Student: This thioesterase, from unclassified Gammaproteobacteria, offers a site made mostly of loops, where charged side chains and exposed backbone lie beside small hydrophobic patches. How does an antibody Fv cover such a surface without leaving polar groups unpaired?

The target sequence is: MGDPRTDLQNKIRGAIPISEAMQFSIEELGPLSIMVRAPLAPNVNIHGTGFAGSIYSIAVLAGWGLSMHIMDQLDMNGELVVSRAEIKYRAPVTGSIECRAVVGDAESREFQDNFNDTGKGRLSLTIEVGDAPQAVLSGTFYAVAKS

The starting binder is: VH: DVQLQESGPSLVKPSQTLSLTCSVTGDPSSINLLSWIRKFPGNRLEYMGYVSYAGYAYYNPSLKSRISITRDTSKNQYYLDLNSVTTEDTATYYCANADFDYWGQGTLVTVSA VL: DIVLTQSPATLSVTPGNSVSLSCRASQSDDLLIHWYQQKSHESPRLLIKYDSKLESGIPSRFRGRGRGTRFRLSINSVETEDFGMYFCQQISLLPFTFGGGTKLEIK

Modelled complex:
Amino acid sequence: MGDPRTDLQNKIRGAIPISEAMQFSIEELGPLSIMVRAPLAPNVNIHGTGFAGSIYSIAVLAGWGLSMHIMDQLDMNGELVVSRAEIKYRAPVTGSIECRAVVGDAESREFQDNFNDTGKGRLSLTIEVGDAPQAVLSGTFYAVAKS
Amino acid sequence: DVQLQESGPSLVKPSQTLSLTCSVTGDPSSINLLSWIRKFPGNRLEYMGYVSYAGYAYYNPSLKSRISITRDTSKNQYYLDLNSVTTEDTATYYCANADFDYWGQGTLVTVSA
Amino acid sequence: DIVLTQSPATLSVTPGNSVSLSCRASQSDDLLIHWYQQKSHESPRLLIKYDSKLESGIPSRFRGRGRGTRFRLSINSVETEDFGMYFCQQISLLPFTFGGGTKLEIK
């Protein structure tokens, strides 16, 4: 009966101490979607907008968190790593840092099937920061079976 | 909601400093940075610069040697100083918040002998 | 500086008809644009943020679109209150420059 959103947030906060300094929170969590928020204040740059390093980190945590959530739903017993990420900054983030990611049903099935067949599953995510979006992270996340 | 209001002289002589104040009411804590924009006769808009909550400022390079944007946190006020004005600085001056969804009503400043 | 070229400079329209206003950036792809309406003796009113996001309280007849360096503001079934100046602004690269404006007028 636990809230999977709260459980995932606590797991990330416990495992990744810098996420507490950024005040990372999971605001929405669907079966194949996530929205993560961090306030501007602890993540502000010299110009009063979002610090690029924080934006990147929060976006990666959104992708990592969604990938973990999908693994939990599919009973995939593995370790999750980020192998590649690229971010493009399109405009300053002037309010809360809000990161969204969505995975399609076919991609989720392929992720699970490859993991079951080979011991590795791959998920390529696009994480959008802000409504514009003001930044876009393209990341590759691997689940590797525990042996 | 936040309200922004420009104030200052409506007439400034050439070679003097134009000094304007933007006063913030309603929800002043929602202002993370404050921008100044001006509109010339003929409907041309120019982004002048901003100052952040921490006091760091950006100035449009076209104005860099003449412009200063500052704030007073105790008064919830933001200031624009433009030095050595000419008749070409005649414009309506606006302040706006970071997201540009709140603007002051604007103040017309005429530079004339 | 990014130059925004708005066209046409003046657009005459009969109320009830639809219009489309153009804003073109001089260089740099992947820019984000705000659109404003400004009536005589008023401050600019934000209509569309980030190319296509309708600002709260703005009628749905306003629609923004864009990609790369080319952006458009559409007004479906123009109403008499829509006449005035329209400006685009890029908010990606400082200074956050404005277009020269399009005047929307009756007829």
């Amino acid at each position: 009966m636990g809230d999977p959103r709260t459980d995932l947030q606590n797991k990330i906060r416990g495992a990744i101490p810098i996420s507490e300094a950024m005040q990372f929170s999971i605001e929405e969590l669907g079966p194949l979607s996530i929205m993560v928020r961090a306030p501007l204040a602890p993540n502000v740059n010299i110009h009063g907008t979002g610090f690029a390093g924080s934006i990147y980190s929060i976006a990666v945590l959104a992708g990592w968190g969604l990938s973990m959530h999908i693994m939990d739903q599919l009973d995939m017993n593995g370790e999750l790593v980020v192998s590649r990420a690229e971010i493009k900054y399109r405009a300053p983030v002037t309010g809360s840092i809000e990161c969204r990611a969505v995975v399609g049903d076919a991609e989720s099935r392929e992720f699970q099937d490859n993991f079951n067949d080979t011991g590795k599953g791959r998920l390529s995510l696009t994480i959008e920061v802000g409504d514009a979006p003001q930044a876009v992270l393209s990341g590759t996340f691997y689940a590797v079976a525990k042996s | 909601d936040v309200q922004l209001q420009e104030s200052g002289p409506s007439l400034v002589k050439p070679s003097q400093t134009l000094s304007l104040t933007c006063s913030v009411t309603g929800d002043p804590s929602s202002i993370n940075l404050l921008s100044w924009i001006r509109k010339f006769p003929g409907n041309r808009l120019e982004y002048m610069g901003y100052v952040s909550y921490a006091g760091y400022a950006y100035y449009n390079p076209s104005l860099k040697s003449r412009i200063s944007i500052t704030r007073d946190t105790s008064k919830n006020q933001y200031y624009l100083d433009l030095n050595s004005v000419t008749t070409e600085d005649t414009a309506t001056y606006y302040c706006a918040n970071a997201d540009f969804d709140y603007w002051g009503q604007g103040t017309l400043v005429t530079v004339s002998a | 500086d990014i130059v925004l070229t708005q066209s046409p400079a003046t657009l005459s329209v009969t109320p009830g008809n639809s219009v489309s206003l153009s804003c073109r950036a001089s260089q740099s792809d992947d820019l984000l644009i705000h659109w404003y309406q400004q009536k005589s003796h008023e401050s600019p009113r934000l209509l569309i943020k980030y190319d296509s996001k309708l600002e709260s309280g703005i009628p749905s007849r306003f629609r923004g679109r864009g990609r790369g360096t080319r952006f458009r503001l559409s007004i479906n079934s123009v109403e008499t209150e829509d006449f005035g100046m329209y400006f685009c602004q890029q908010i990606s690269l400082l200074p956050f420059t404005f277009g020269g404006g399009t005047k929307l007028e009756i007829k």

Tutor: Each step edits the best design so far, called the template. All structures and binding effects here are predicted, not measured. Numbering runs sequentially along each chain.

Student: Is the version with light-chain L32Q and Y50Q a better binder than the template?

Tutor: No, it is predicted to be far poorer. In the template, light-chain Leu32 in CDR-L1 rests on target Arg90 and Ala132, while light-chain Tyr50 in CDR-L2 covers target Ala132 and hydrogen-bonds to Gln134. The variant has no reliable pose. Flexible, polar glutamines may replace that packing badly.

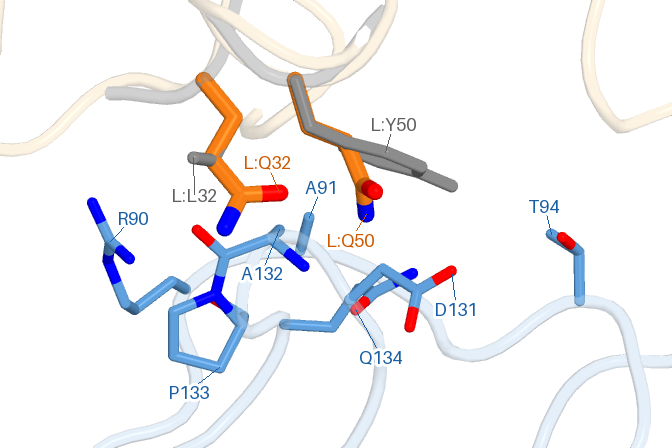
Light-chain L32Q and Y50Q are overlaid on the template's pose near target Arg90, Ala132 and Gln134, with old side chains gray, new ones orange and target residues blue. These views use one predicted model apiece and draw its polar contacts as dashes; only those that persist from model to model count as bonds in the text.

Student: Would heavy-chain Y50F with light-chain S92L bind better or worse?

Tutor: Far worse, by prediction, with no trustworthy pose. Both edits remove a hydroxyl from a hydrogen-bonding residue: heavy-chain Tyr50 in CDR-H2 bonds to target His47, and light-chain Ser92 in CDR-L3 to the backbone of target Arg90. Either could matter.

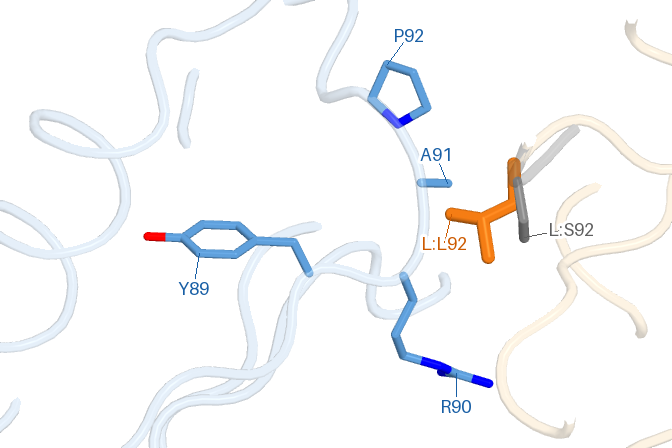
Light-chain S92L is overlaid on the template's pose beside target Arg90 and Ala91.

Student: If I introduce heavy-chain Y56L and light-chain D30Y, does binding go down?

Tutor: Yes, predicted binding drops sharply, and the pose becomes uncertain. Heavy-chain Tyr56 normally leans on target Ile46, and light-chain Asp30 forms salt bridges with target Lys88 and Arg90. Losing that negative charge is a plausible cause, though the edits are not separated.

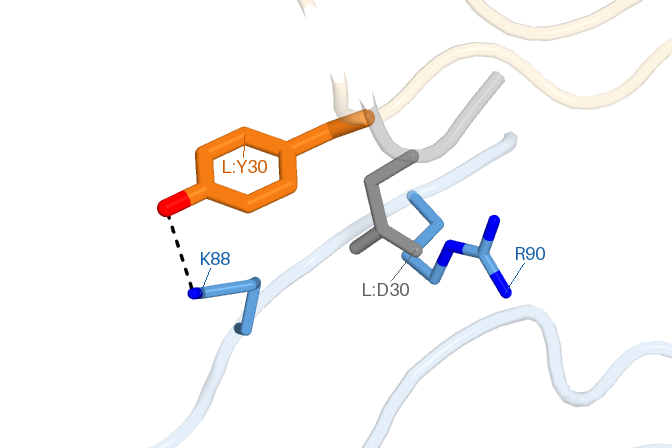
Light-chain D30Y is shown with target Lys88 and Arg90.

Student: Does binding improve with heavy-chain S52V and Y56W plus light-chain L32V and D51T?

Tutor: No, computed binding declines steeply. The heavy-chain edits reshape residues lying against target His47 and Ile46. The light-chain edits shorten Leu32 and neutralize Asp51, which only grazes target Arg90. Without a dependable pose, the contacts cannot single out a cause.

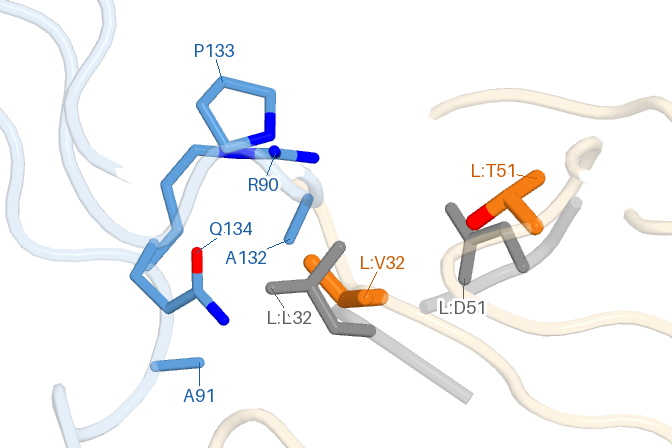
Light-chain L32V and D51T appear near target Arg90 and Ala132.

Student: What is the effect of heavy-chain A98P?

Tutor: Neutral, as modelled. Alanine and proline at this CDR-H3 position both sit against target Thr94, so either compact side chain seems to serve. The template stays unchanged.

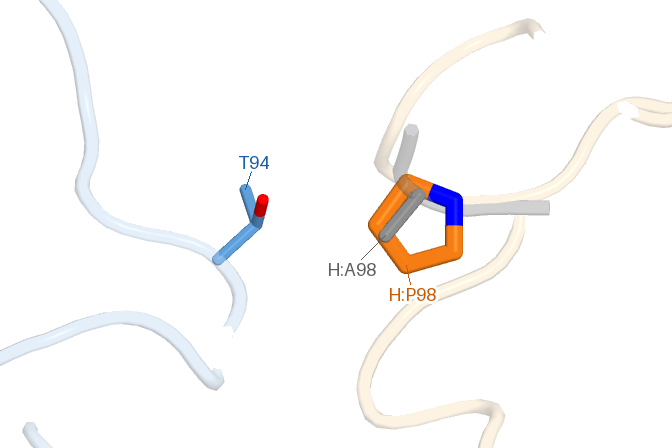
Heavy-chain A98P is shown beside target Thr94.

Student: Does light-chain S92D make a better binder?

Tutor: No, a much poorer one is predicted, with no clear pose. The serine bonds to the backbone of target Arg90. Aspartate's side chain cannot normally donate a hydrogen bond, and its charge may sit badly near backbone oxygen, even with an arginine nearby.

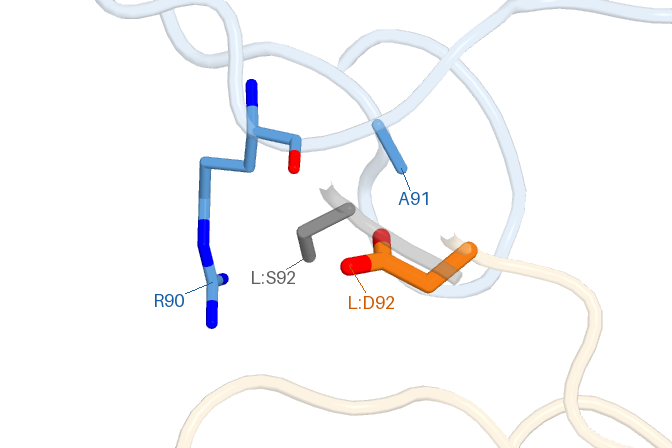
Light-chain S92D appears with target Arg90 and Ala91.

Student: Would light-chain Y50L bind better or worse?

Tutor: Worse, in the prediction, and its placement is uncertain. Leucine is hydrophobic but lacks the flat ring and hydroxyl, which probably let tyrosine both cover target Ala132 and bond to Gln134.

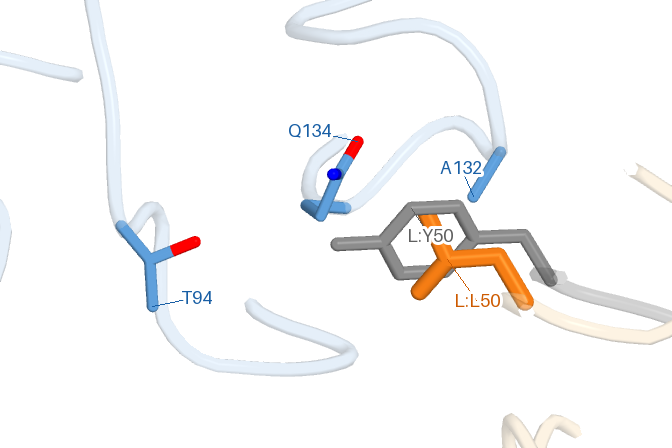
Light-chain Y50L is shown near target Ala132 and Gln134.

Student: If I introduce light-chain L32W, does binding fall?

Tutor: Yes, it is expected to fall. No convincing pose emerges, but tryptophan may be too bulky for leucine's place against target Arg90 and Ala132.

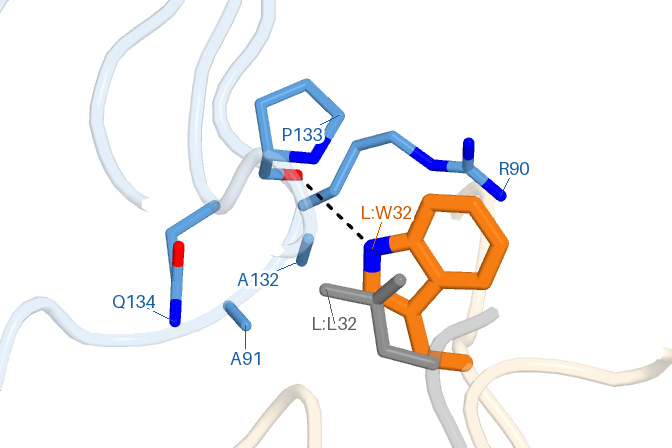
Light-chain L32W appears beside target Arg90, Ala132 and Pro133.

Student: Does heavy-chain N32D improve binding?

Tutor: Yes, predicted binding improves, and this becomes the template. The CDR-H1 asparagine touches target Leu40 and bonds to the backbone of Thr94, whereas aspartate only brushes target Thr94 and Gly95. Nearby, heavy-chain Leu33 takes over packing against target Thr94 from heavy-chain Ala98, and heavy-chain Tyr56 reaches target Gly48. Heavy-chain Tyr50 trades its contacts with target His47 for a bond to that residue's backbone. The gain may come from this resettling, since aspartate's own contacts do not explain it.

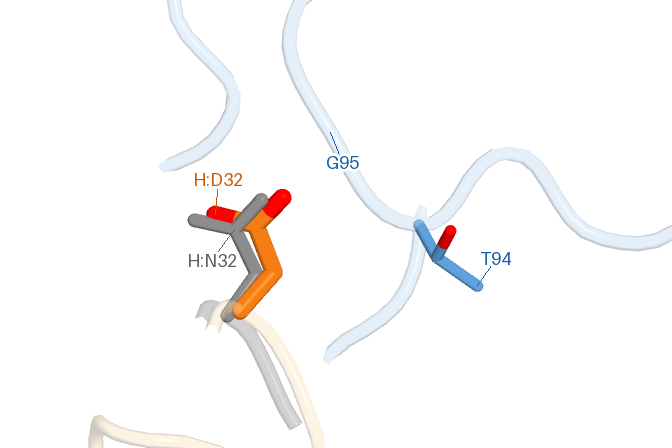
Heavy-chain N32D is shown near target Thr94 and Gly95, with the old binder overlaid on the new pose.

Student: What is the effect of heavy-chain L33G with light-chain Y50L?

Tutor: Strongly negative in the model, with no reliable pose. Glycine removes the side chain resting on target Thr94, probably compounding a tyrosine replacement that is unfavorable alone.

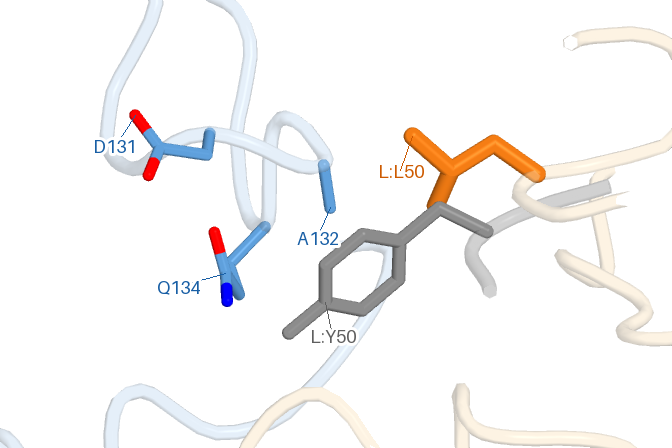
Light-chain Y50L appears with target Asp131, Ala132 and Gln134.

Student: Is the version with light-chain L32A and D51Y a better binder?

Tutor: No, it is computed to be far poorer, and its pose is unresolved. Alanine may be too short to reach target Arg90 and Ala132, while tyrosine adds bulk and removes a negative charge near that arginine.

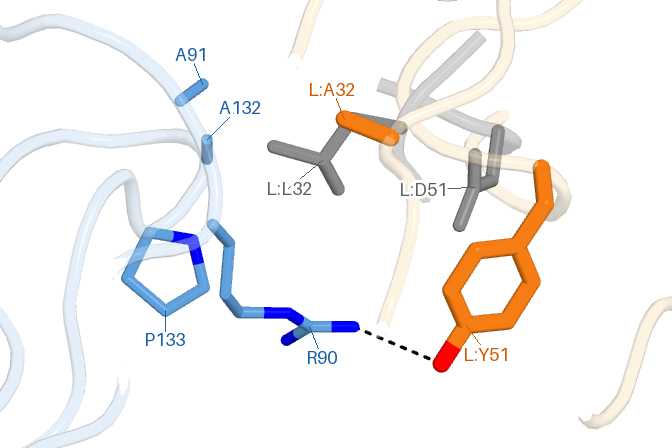
Light-chain L32A and D51Y are shown near target Arg90 and Ala132.

Student: Would heavy-chain D99A bind better or worse?

Tutor: Neither; predicted binding is about the same, so the template stays. Here the aspartate only skims target Thr94, and alanine makes no lasting contact, so apparently little is lost.

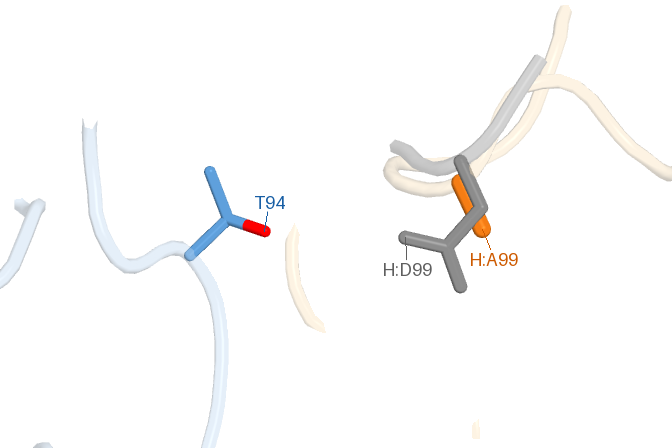
Heavy-chain D99A appears beside target Thr94.

Student: If I introduce heavy-chain L33F and light-chain P95Q, does binding go down?

Tutor: No, modelled binding goes up, and both edits enter the template. Where leucine meets only target Thr94, the broader phenylalanine also reaches Leu40, Gly48 and Thr49. Light-chain Leu94 gains target His47 and Pro92, while light-chain Leu32 and Phe96 lose target Ala132 and Pro92, respectively. Light-chain position 95 has no steady target contact before or after, but replacing its proline could help by reshaping the loop.

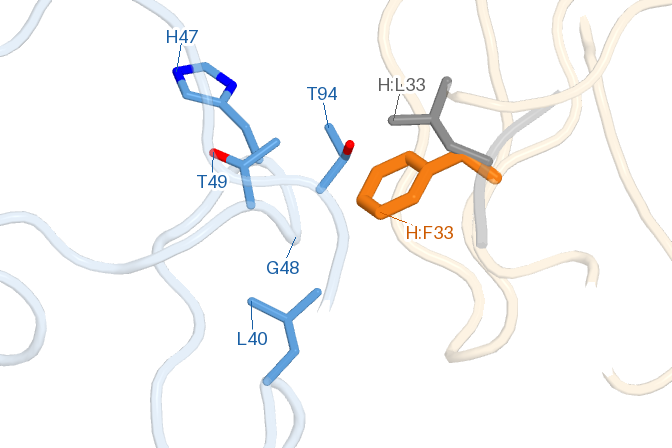
Heavy-chain L33F is shown among target Leu40, Gly48, Thr49 and Thr94.

Student: Does binding improve with light-chain L32W and L94Y?

Tutor: No, predicted binding declines. Tryptophan keeps target Arg90, adds Ala132 and bonds to the Pro133 backbone. Tyrosine keeps target His47 and Pro92 and bonds to Thr49. These added contacts do not explain the decline, though the same tryptophan is also unfavorable alone, suggesting a cost to its bulk.

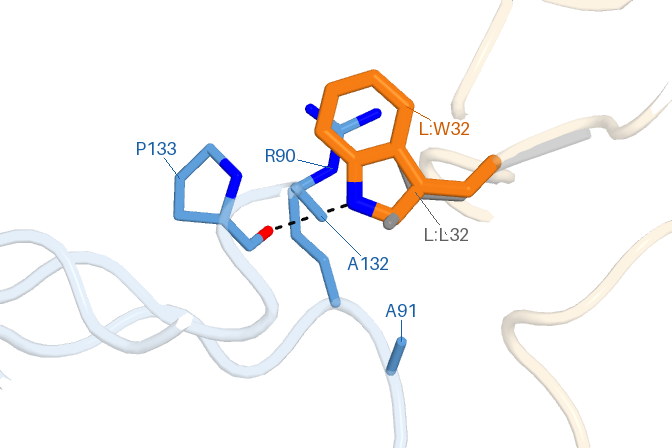
Light-chain L32W is shown with target Arg90, Ala132 and Pro133.

Student: What is the effect of heavy-chain D32N and A98P with light-chain I91V and L94M?

Tutor: Positive, by prediction, and all four join the template. The restored asparagine lies against target Leu40 and Gly48, and proline firms up contact with Thr94. Flexible methionine keeps target Pro92 and exchanges His47 for Thr49, while valine, like isoleucine, hardly reaches Ala91 and Pro92.

Heavy-chain Tyr50 regains its original bond to target His47, and heavy-chain Ser52 meets that histidine and bonds to the target Ile46 backbone. Heavy-chain Phe33 and Tyr56 release target Leu40 and Val44, respectively. No single edit earns the credit, but a gain that includes a reversal and a previously neutral edit suggests that context matters.

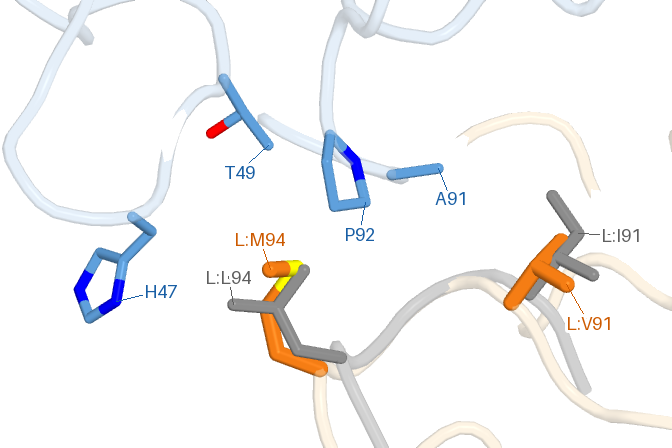
Light-chain L94M and I91V appear near target His47, Thr49, Ala91 and Pro92.

Student: Do heavy-chain D99L and light-chain S92K make a better binder?

Tutor: No, a far poorer one is predicted. In this template the aspartate hydrogen-bonds to target Thr94, which leucine merely touches. Lysine keeps the bond to the target Arg90 backbone, but light-chain Asp30 loses its packing against target Lys88. The missing hydrogen bond, or added positive charge near a basic patch, could be responsible.

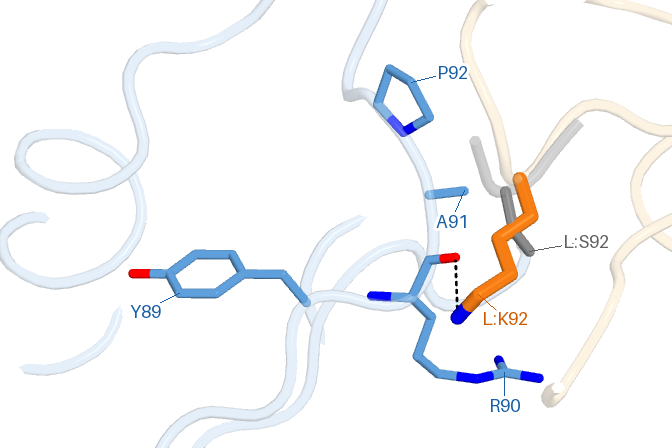
Light-chain S92K is shown beside target Tyr89, Arg90, Ala91 and Pro92.

Student: Which design comes out best overall?

Tutor: The current template, predicted to bind far better than the start. It carries heavy-chain L33F and A98P with light-chain I91V, L94M and P95Q.

Its sequence is: VH: DVQLQESGPSLVKPSQTLSLTCSVTGDPSSINFLSWIRKFPGNRLEYMGYVSYAGYAYYNPSLKSRISITRDTSKNQYYLDLNSVTTEDTATYYCANPDFDYWGQGTLVTVSA VL: DIVLTQSPATLSVTPGNSVSLSCRASQSDDLLIHWYQQKSHESPRLLIKYDSKLESGIPSRFRGRGRGTRFRLSINSVETEDFGMYFCQQVSLMQFTFGGGTKLEIK

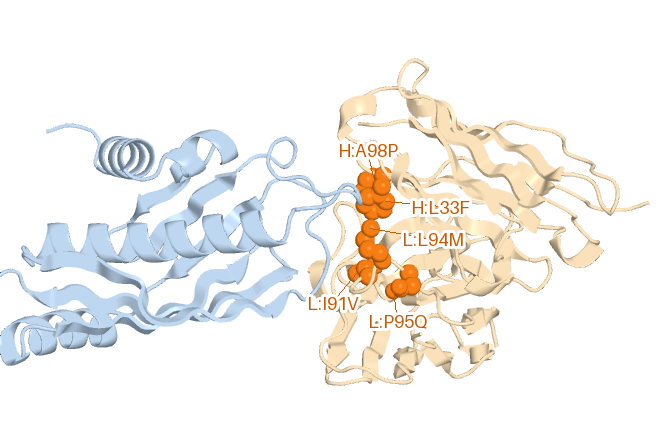
The whole final complex shows the target in pale blue and the binder in pale orange, with side chains that differ from the start as orange spheres.

Student: So what does this target want from a binder?

Tutor: On the light chain, the predictions favor acidic Asp30 facing target Lys88 and Arg90, medium-sized Leu32 against that arginine, and small, neutral Ser92 at its backbone. Light-chain Tyr50 supplies a ring and hydroxyl for target Ala132 and Gln134, and light-chain Met94 offers flexible packing over target Thr49 and Pro92.

On the heavy chain, they favor aromatic Phe33 across target Gly48, Thr49 and Thr94, with compact Pro98 alongside. Heavy-chain Tyr50, Ser52 and Tyr56 bring hydrogen bonds and packing to target Ile46 and His47. Many of these preferences rest on combined edits. The clearest things to avoid, supported by single edits, are on the light chain: aspartate at 92, tryptophan at 32 and leucine in place of Tyr50.